User: The target is the ECF RNA polymerase sigma factor SigW from Paenibacillus.

Target sequence: MEYLKQMVAVNEASTVLSDLMESFGQDVWNYAFFLTKRKDAADDISQDVFLRAFKHWNDFQGRSSVKTWLFTITRNLSLNYLKSPFMTRVSLTGWITSKQTEPSAETEFMDAAAVSQIWKYVMELPPKYREVLILESHYQLPRKEMAELLGISEGTIKSRLHRARARMEKMLKGEDVQ

Starting minibinder: GGMSAEEFVREAYEEKRREFPGASDRKILLEVMKDVFARFGLLLLLADSEEEEEEIEERLRAYLKVITRRWWRARR

This is the structural model for those sequences.
Amino acid sequence: MEYLKQMVAVNEASTVLSDLMESFGQDVWNYAFFLTKRKDAADDISQDVFLRAFKHWNDFQGRSSVKTWLFTITRNLSLNYLKSPFMTRVSLTGWITSKQTEPSAETEFMDAAAVSQIWKYVMELPPKYREVLILESHYQLPRKEMAELLGISEGTIKSRLHRARARMEKMLKGEDVQ
Amino acid sequence: GGMSAEEFVREAYEEKRREFPGASDRKILLEVMKDVFARFGLLLLLADSEEEEEEIEERLRAYLKVITRRWWRARR
């Protein structure tokens, strides 16, 4: 009886993960690409996100939304990727430009998400301001869930959003941004 | 085994296409992904060691790599 319940749980998890890929796969890939700026990394990370989600689906207790849960995994894997010895060695040898260079990879993301010039200005923001702005405005995460994802207080998020918007306003008006 | 992840996914796709001839490419690939997760999930359930689990996960990751790359390139 216990064994049969485990087999049923595996089949349920596989169906759930197929549904999650359909619903959130693009968002997960885009967030990984936003963080790593590499198509190959976004591909690998998104695969690992759904593998980990599959393995831990039965442990997910619904304390956050499924989207925020997936983004937490995505962010953790993306930051680990950026700090890996492989990434450091590849950067030093120049393999990034030769091995994973597709002319349209970064351009395709920017074209799809930034038909407007607003994305150009967002990418010029300091990373901490850029991330809170994108999570709220593009991905529409609630501030409480952003706080859990980023490991900062809601007050810090509010302050960063305020500063991000002020910097965006200055850039849109052609003013020098500090 | 002897079949590459690319060959496996191609054959699984064609089988699902015969089952659901009118479905979109993305829908077919999601059905393939569901079957792959179910198969390897059962293998992970039966695994006897961390080494065996890692080997099963490495194989699963290879198949997912092919499926997801095709899913991104597919049109609705």

All structures and binding outcomes here are predictions, with no experimental measurements behind them.

Explain what the binder substitution A38Y does to binding.

Model: It is predicted to enhance binding. On binder helix 2, A38 only grazes target V10, N11 and S14. Tyrosine rests against V10 and N11, probably covering surface that alanine leaves open, although binder M33 loses contact with target S18. This mutant becomes the template.

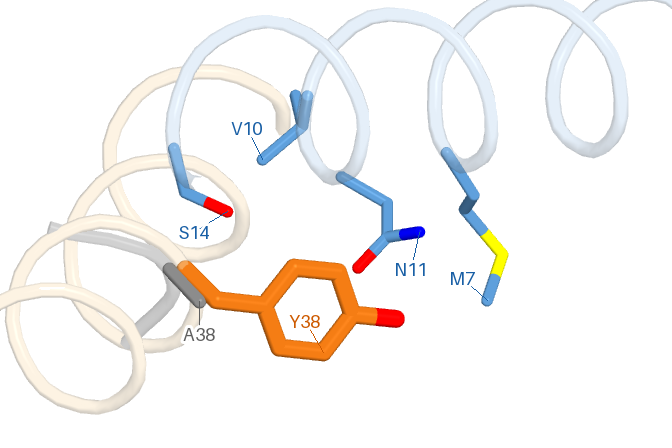
A38Y beside target M7, V10, N11 and S14, with the old side chain gray, the new one orange and target residues blue. Each close-up shows one of several predicted models, with close polar atoms joined by dashes; some don't hold up in repeat predictions, and the text doesn't count them.

User: State how L60K alters the interaction.

Model: The predicted interaction is greatly diminished. L60, on helix 3, lies against target L51. A charge probably suits this hydrophobic spot poorly, but the mutant has no reliable pose to inspect. The template stays.

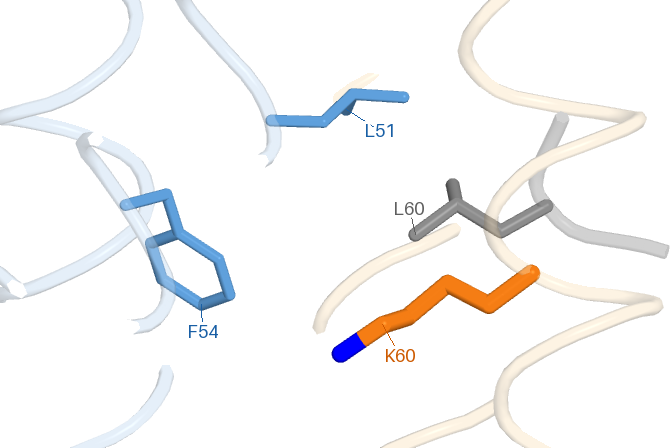
L60K beside target L51 and F54.

User: Does L30D/K34L/R75N reduce affinity?

Model: Yes, predicted affinity falls sharply. On helix 2, L30 touches target M21 and E22, and K34 meets target S14 and T15; loop residue R75 has no steady partner. Aspartate could lose hydrophobic contact and repel E22, but the pose is uncertain and no substitution is isolated.

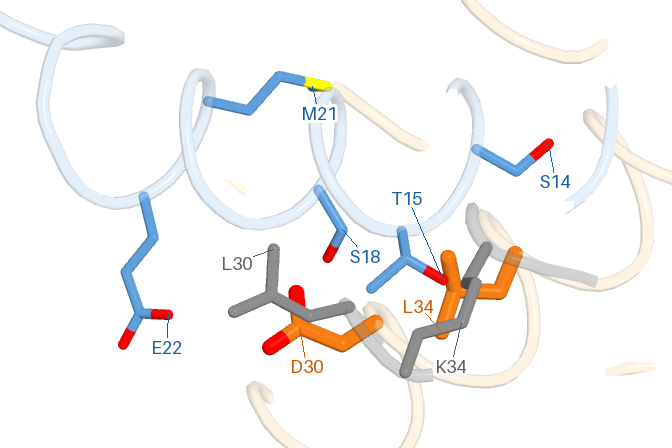
L30D and K34L beside target S14, T15, S18, M21 and E22.

User: Consider Y38V/L60Y/K65N. Does it raise, lower or preserve binding?

Model: It lowers predicted binding greatly. V38 trades tyrosine's contacts for a backbone hydrogen bond to target S14, Y60 loses target L51, and N65 stays against target Q47, adding a hydrogen bond. Binder F40 and R61 now reach L51, but the gains apparently cannot replace the lost packing.

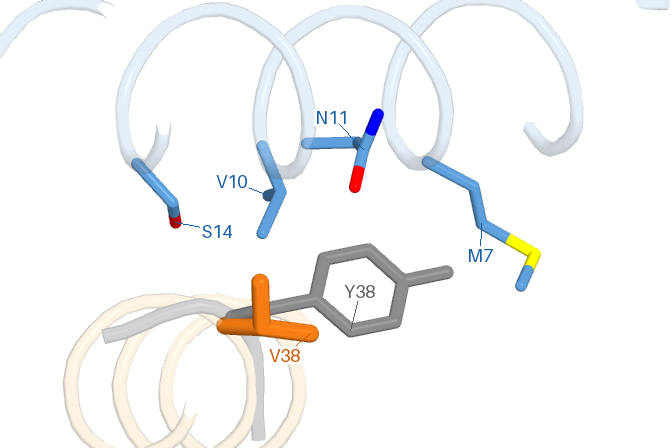
Y38V beside target M7, V10, N11 and S14.

User: Explain what K34R/Y38A/R75P does to binding.

Model: It is predicted to impair binding. R34 keeps target S14 and T15, and position 75 remains without a steady partner. A38 gives up the ring's packing against target V10 and N11, which is the likeliest cause.

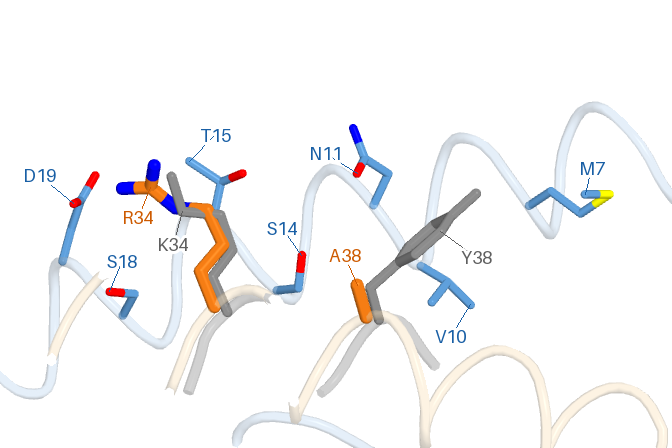
K34R and Y38A beside target V10, N11, S14 and T15.

User: How does K34R alone alter the interaction?

Model: The modelled interaction is essentially unaltered. Arginine keeps lysine's charge and contacts and adds a hydrogen bond to target T15, while binder F37 reaches target F50. This points to Y38A or R75P in the previous loss. The template still carries only A38Y.

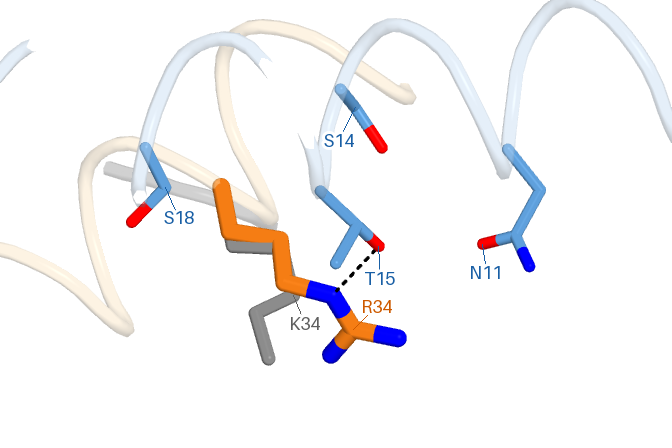
K34R beside target N11, S14, T15 and S18.

User: Does Y38S/L44A/L45Q reduce affinity?

Model: Yes, computed affinity drops steeply. In the template, Y38 covers target V10 and N11, L45 meets target Q6, and L44 has no lasting contact. Stripping nonpolar surface from helix 2 may be responsible, though no dependable pose emerges.

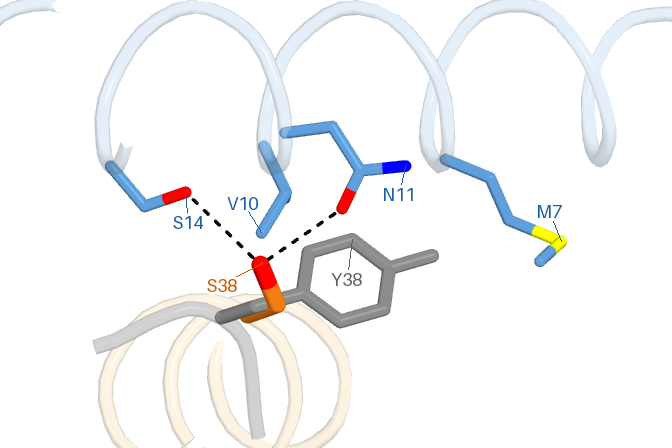
Y38S beside target M7, V10, N11 and S14.

User: Consider K34R/E57N/W72Y. Does it raise, lower or preserve binding?

Model: It raises predicted binding greatly, and this mutant becomes the template. On helix 3, W72 lies against target M21, G25, Q26 and W29. The smaller tyrosine releases Q26, adds target S46 and A105, and hydrogen-bonds to the G25 backbone, while its own backbone bonds to that of A105.

N57 replaces a salt bridge to target K55 with a hydrogen bond, and R34 keeps lysine's contacts. Binder M33 regains target S18, binder R61 engages target Q47 and L51, and binder W71 loses target E22. Y72 is a plausible contributor, but its effect is not separated from the others.

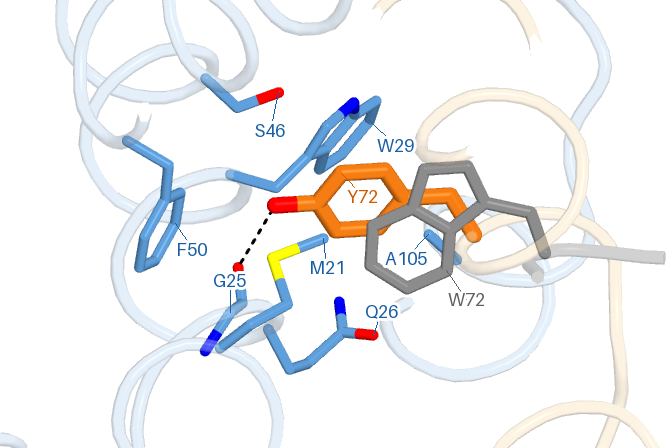
W72Y beside target M21, G25, Q26, W29, S46 and A105.

User: Explain what F37L/Y38A/L42N does to binding.

Model: It leaves predicted binding about unchanged, so the template stays. L37 keeps target S14 and F54 but loses L17, and A38 only brushes the surface. N42 exchanges packing against target M7 and V10 for a hydrogen bond to N11. That bond, or the revised helix 3, may compensate for the missing rings.

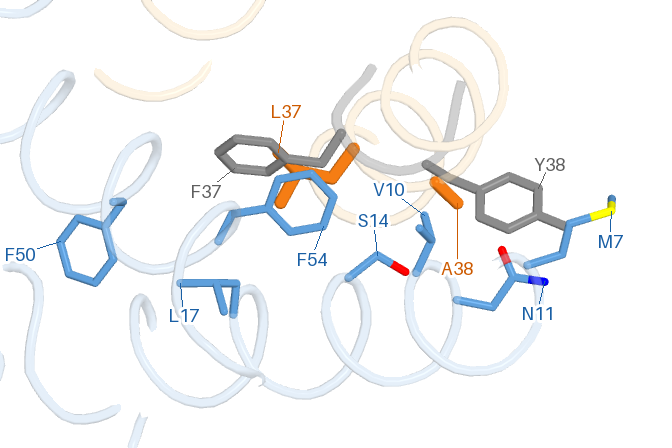
F37L and Y38A beside target V10, N11, S14, L17 and F54.

User: State how L45I alters the interaction.

Model: The predicted interaction is much the same. L45 touches target Q6 and M7, and isoleucine adds target Y3 and V10. The similar hydrophobic side chains seem interchangeable here, and the template keeps leucine.

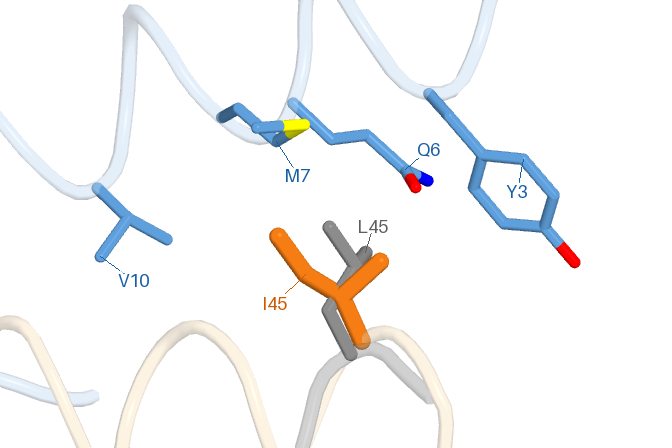
L45I beside target Y3, Q6, M7 and V10.

User: Does L30H/N57W/R73H reduce affinity?

Model: Yes, affinity is predicted to decrease greatly. H30 loses target M21 while hydrogen-bonding to target S18 and D19. W57 swaps its hydrogen bond for packing against target F54 and K55. H73 engages target E102 and S104, in a region arginine only skims, and binder R34 loses target S14. With so many gains, the contacts do not readily explain the drop, though losing leucine against M21 may matter.

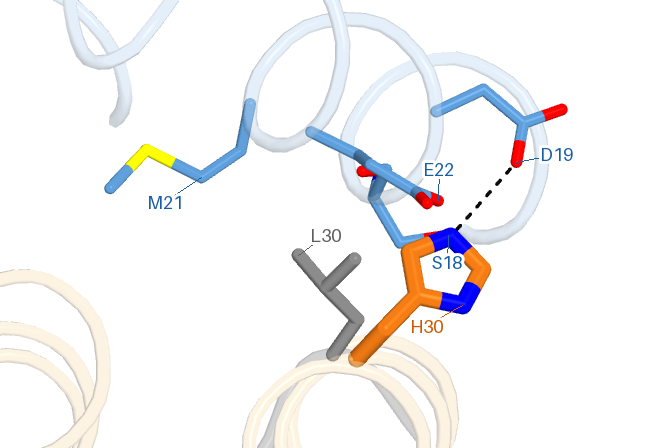
L30H beside target S18, D19, M21 and E22.

User: Consider M33T/Y38H/Y72M. Does it raise, lower or preserve binding?

Model: It lowers modelled binding severely. T33 keeps target S18 but loses M21, H38 retains tyrosine's contacts, and M72 holds only target W29. The pose shifts: binder F37 and L64 move onto target M21 as binder L30 leaves it, and N57 loses its bond to target K55. Disrupted packing around M21 and the missing Y72 hydrogen bonds are plausible causes.

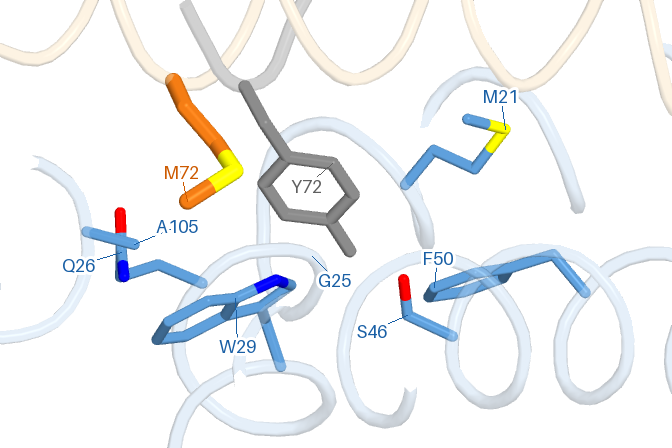
Y72M beside target M21, G25, W29, S46 and A105.

User: Explain what M33F does to binding.

Model: Binding is expected to stay about the same. Phenylalanine keeps methionine's contacts with target S18 and M21 and adds L17 and F50, but binder N57 loses its bond to target K55. There seems to be room for a ring, without net benefit, so M33 stays.

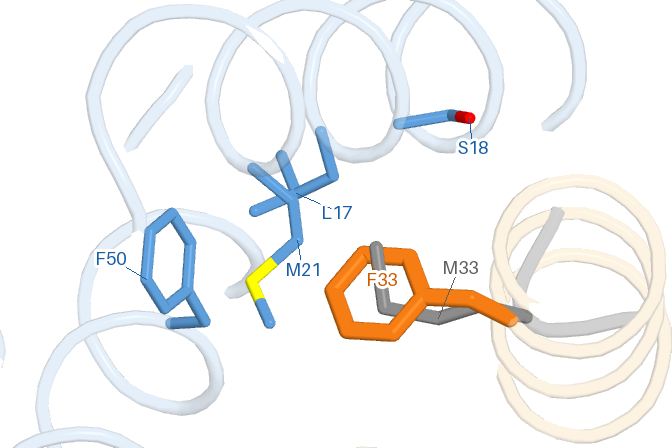
M33F beside target L17, S18, M21 and F50.

User: How does Y38H alone alter the interaction?

Model: It leaves the computed interaction essentially unaltered, and the template keeps Y38. Histidine's ring covers target V10 and N11 as tyrosine's does. The loss with M33T/Y38H/Y72M therefore probably stems from position 33, position 72 or both.

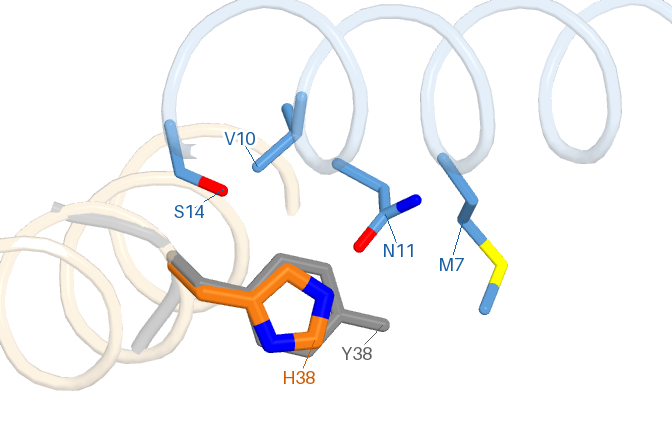
Y38H beside target M7, V10, N11 and S14.

User: Does E53K reduce affinity?

Model: No, predicted affinity seems steady. Neither side chain at this helix 3 position makes a lasting target contact, which probably explains why charge reversal is tolerated. The template is unchanged.

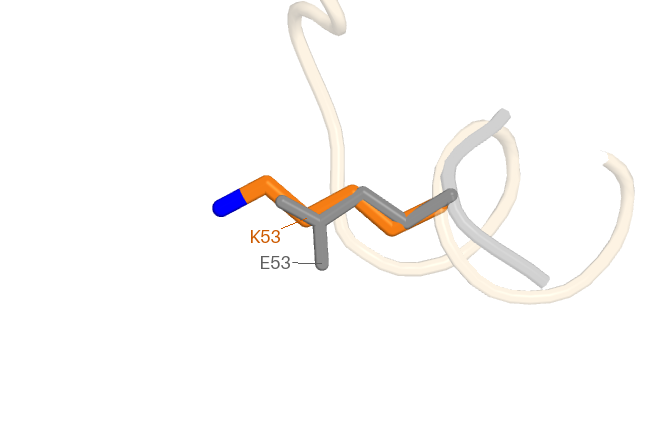
E53K, with no target residue near enough to draw.

User: Consider L30F. Does it raise, lower or preserve binding?

Model: It lowers predicted binding greatly. L30 fits against target M21 and E22, with a backbone hydrogen bond to target S18. Phenylalanine yields no trustworthy pose, so hydrophobicity alone seems insufficient. Together with the aspartate and histidine mutants, this suggests that leucine's size and shape matter.

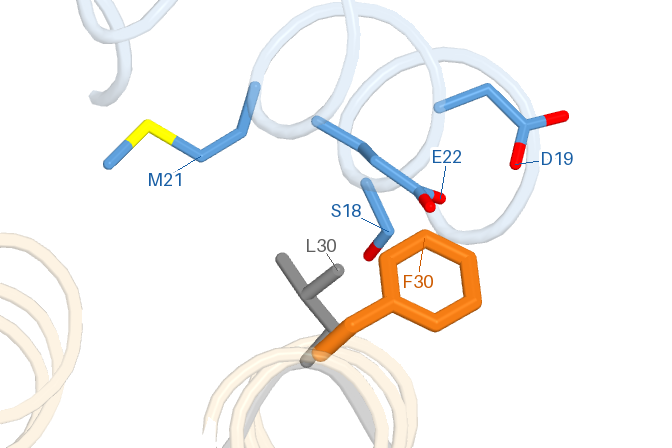
L30F beside target S18, D19, M21 and E22.

User: Explain what F37L/Y38A/Y72F does to binding.

Model: It is predicted to impair binding greatly. L37 and A38 shed packing against target L17, V10 and N11, as before. F72 still touches target M21, G25, W29 and S46 and adds Q26, but loses A105 and the hydrogen bond to G25. Since F37L/Y38A is tolerated alongside L42N, the missing hydroxyl is a reasonable suspect, although this mutant also lacks N42.

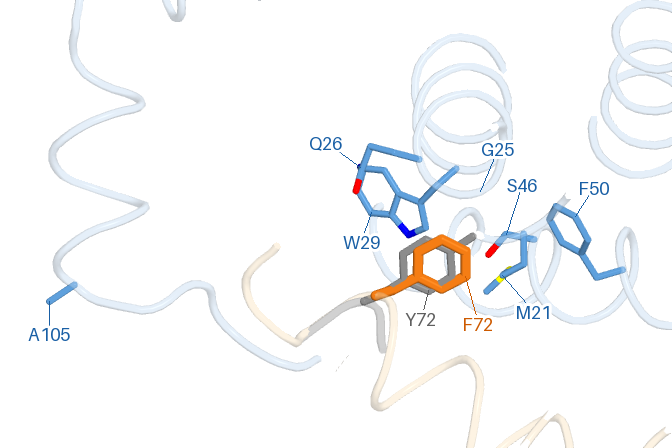
Y72F beside target M21, G25, Q26, W29, S46 and A105.

User: Which design comes out best, and what does this target want from a binder?

Model: The best is K34R/A38Y/E57N/W72Y, predicted to bind far better than the start, with a confidently modelled interface.

Final sequence: GGMSAEEFVREAYEEKRREFPGASDRKILLEVMRDVFYRFGLLLLLADSEEEEEEINERLRAYLKVITRRWYRARR

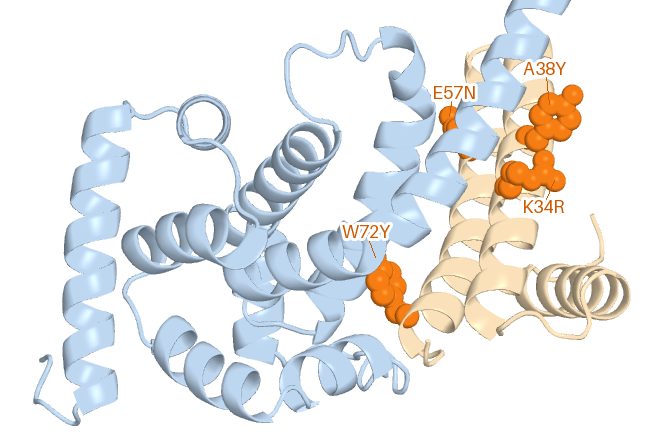
The final complex, with the target pale blue, the binder pale orange and side chains that differ from the start as orange spheres.

The predictions favor nonpolar packing around target M21, with leucine at binder position 30 and methionine or phenylalanine at 33. On helix 3, they favor leucine at 60 against target L51, and tyrosine at 72, which combines packing against target W29 with hydrogen bonds to the target backbone. Asparagine at 57 accompanies that tyrosine, though its own contribution is unknown.

A tyrosine or histidine ring at 38 suits target V10 and N11, although alanine is tolerated in the later template alongside F37L and L42N. Position 34 accepts lysine or arginine, 45 leucine or isoleucine, and 53 either charge.

The predictions disfavor phenylalanine at 30 and lysine at 60. From combined substitutions, and so less certainly, they also argue against polar residues at 30, tyrosine at 60, stripping nonpolar surface from 38, 44 and 45 together, and methionine or phenylalanine at 72.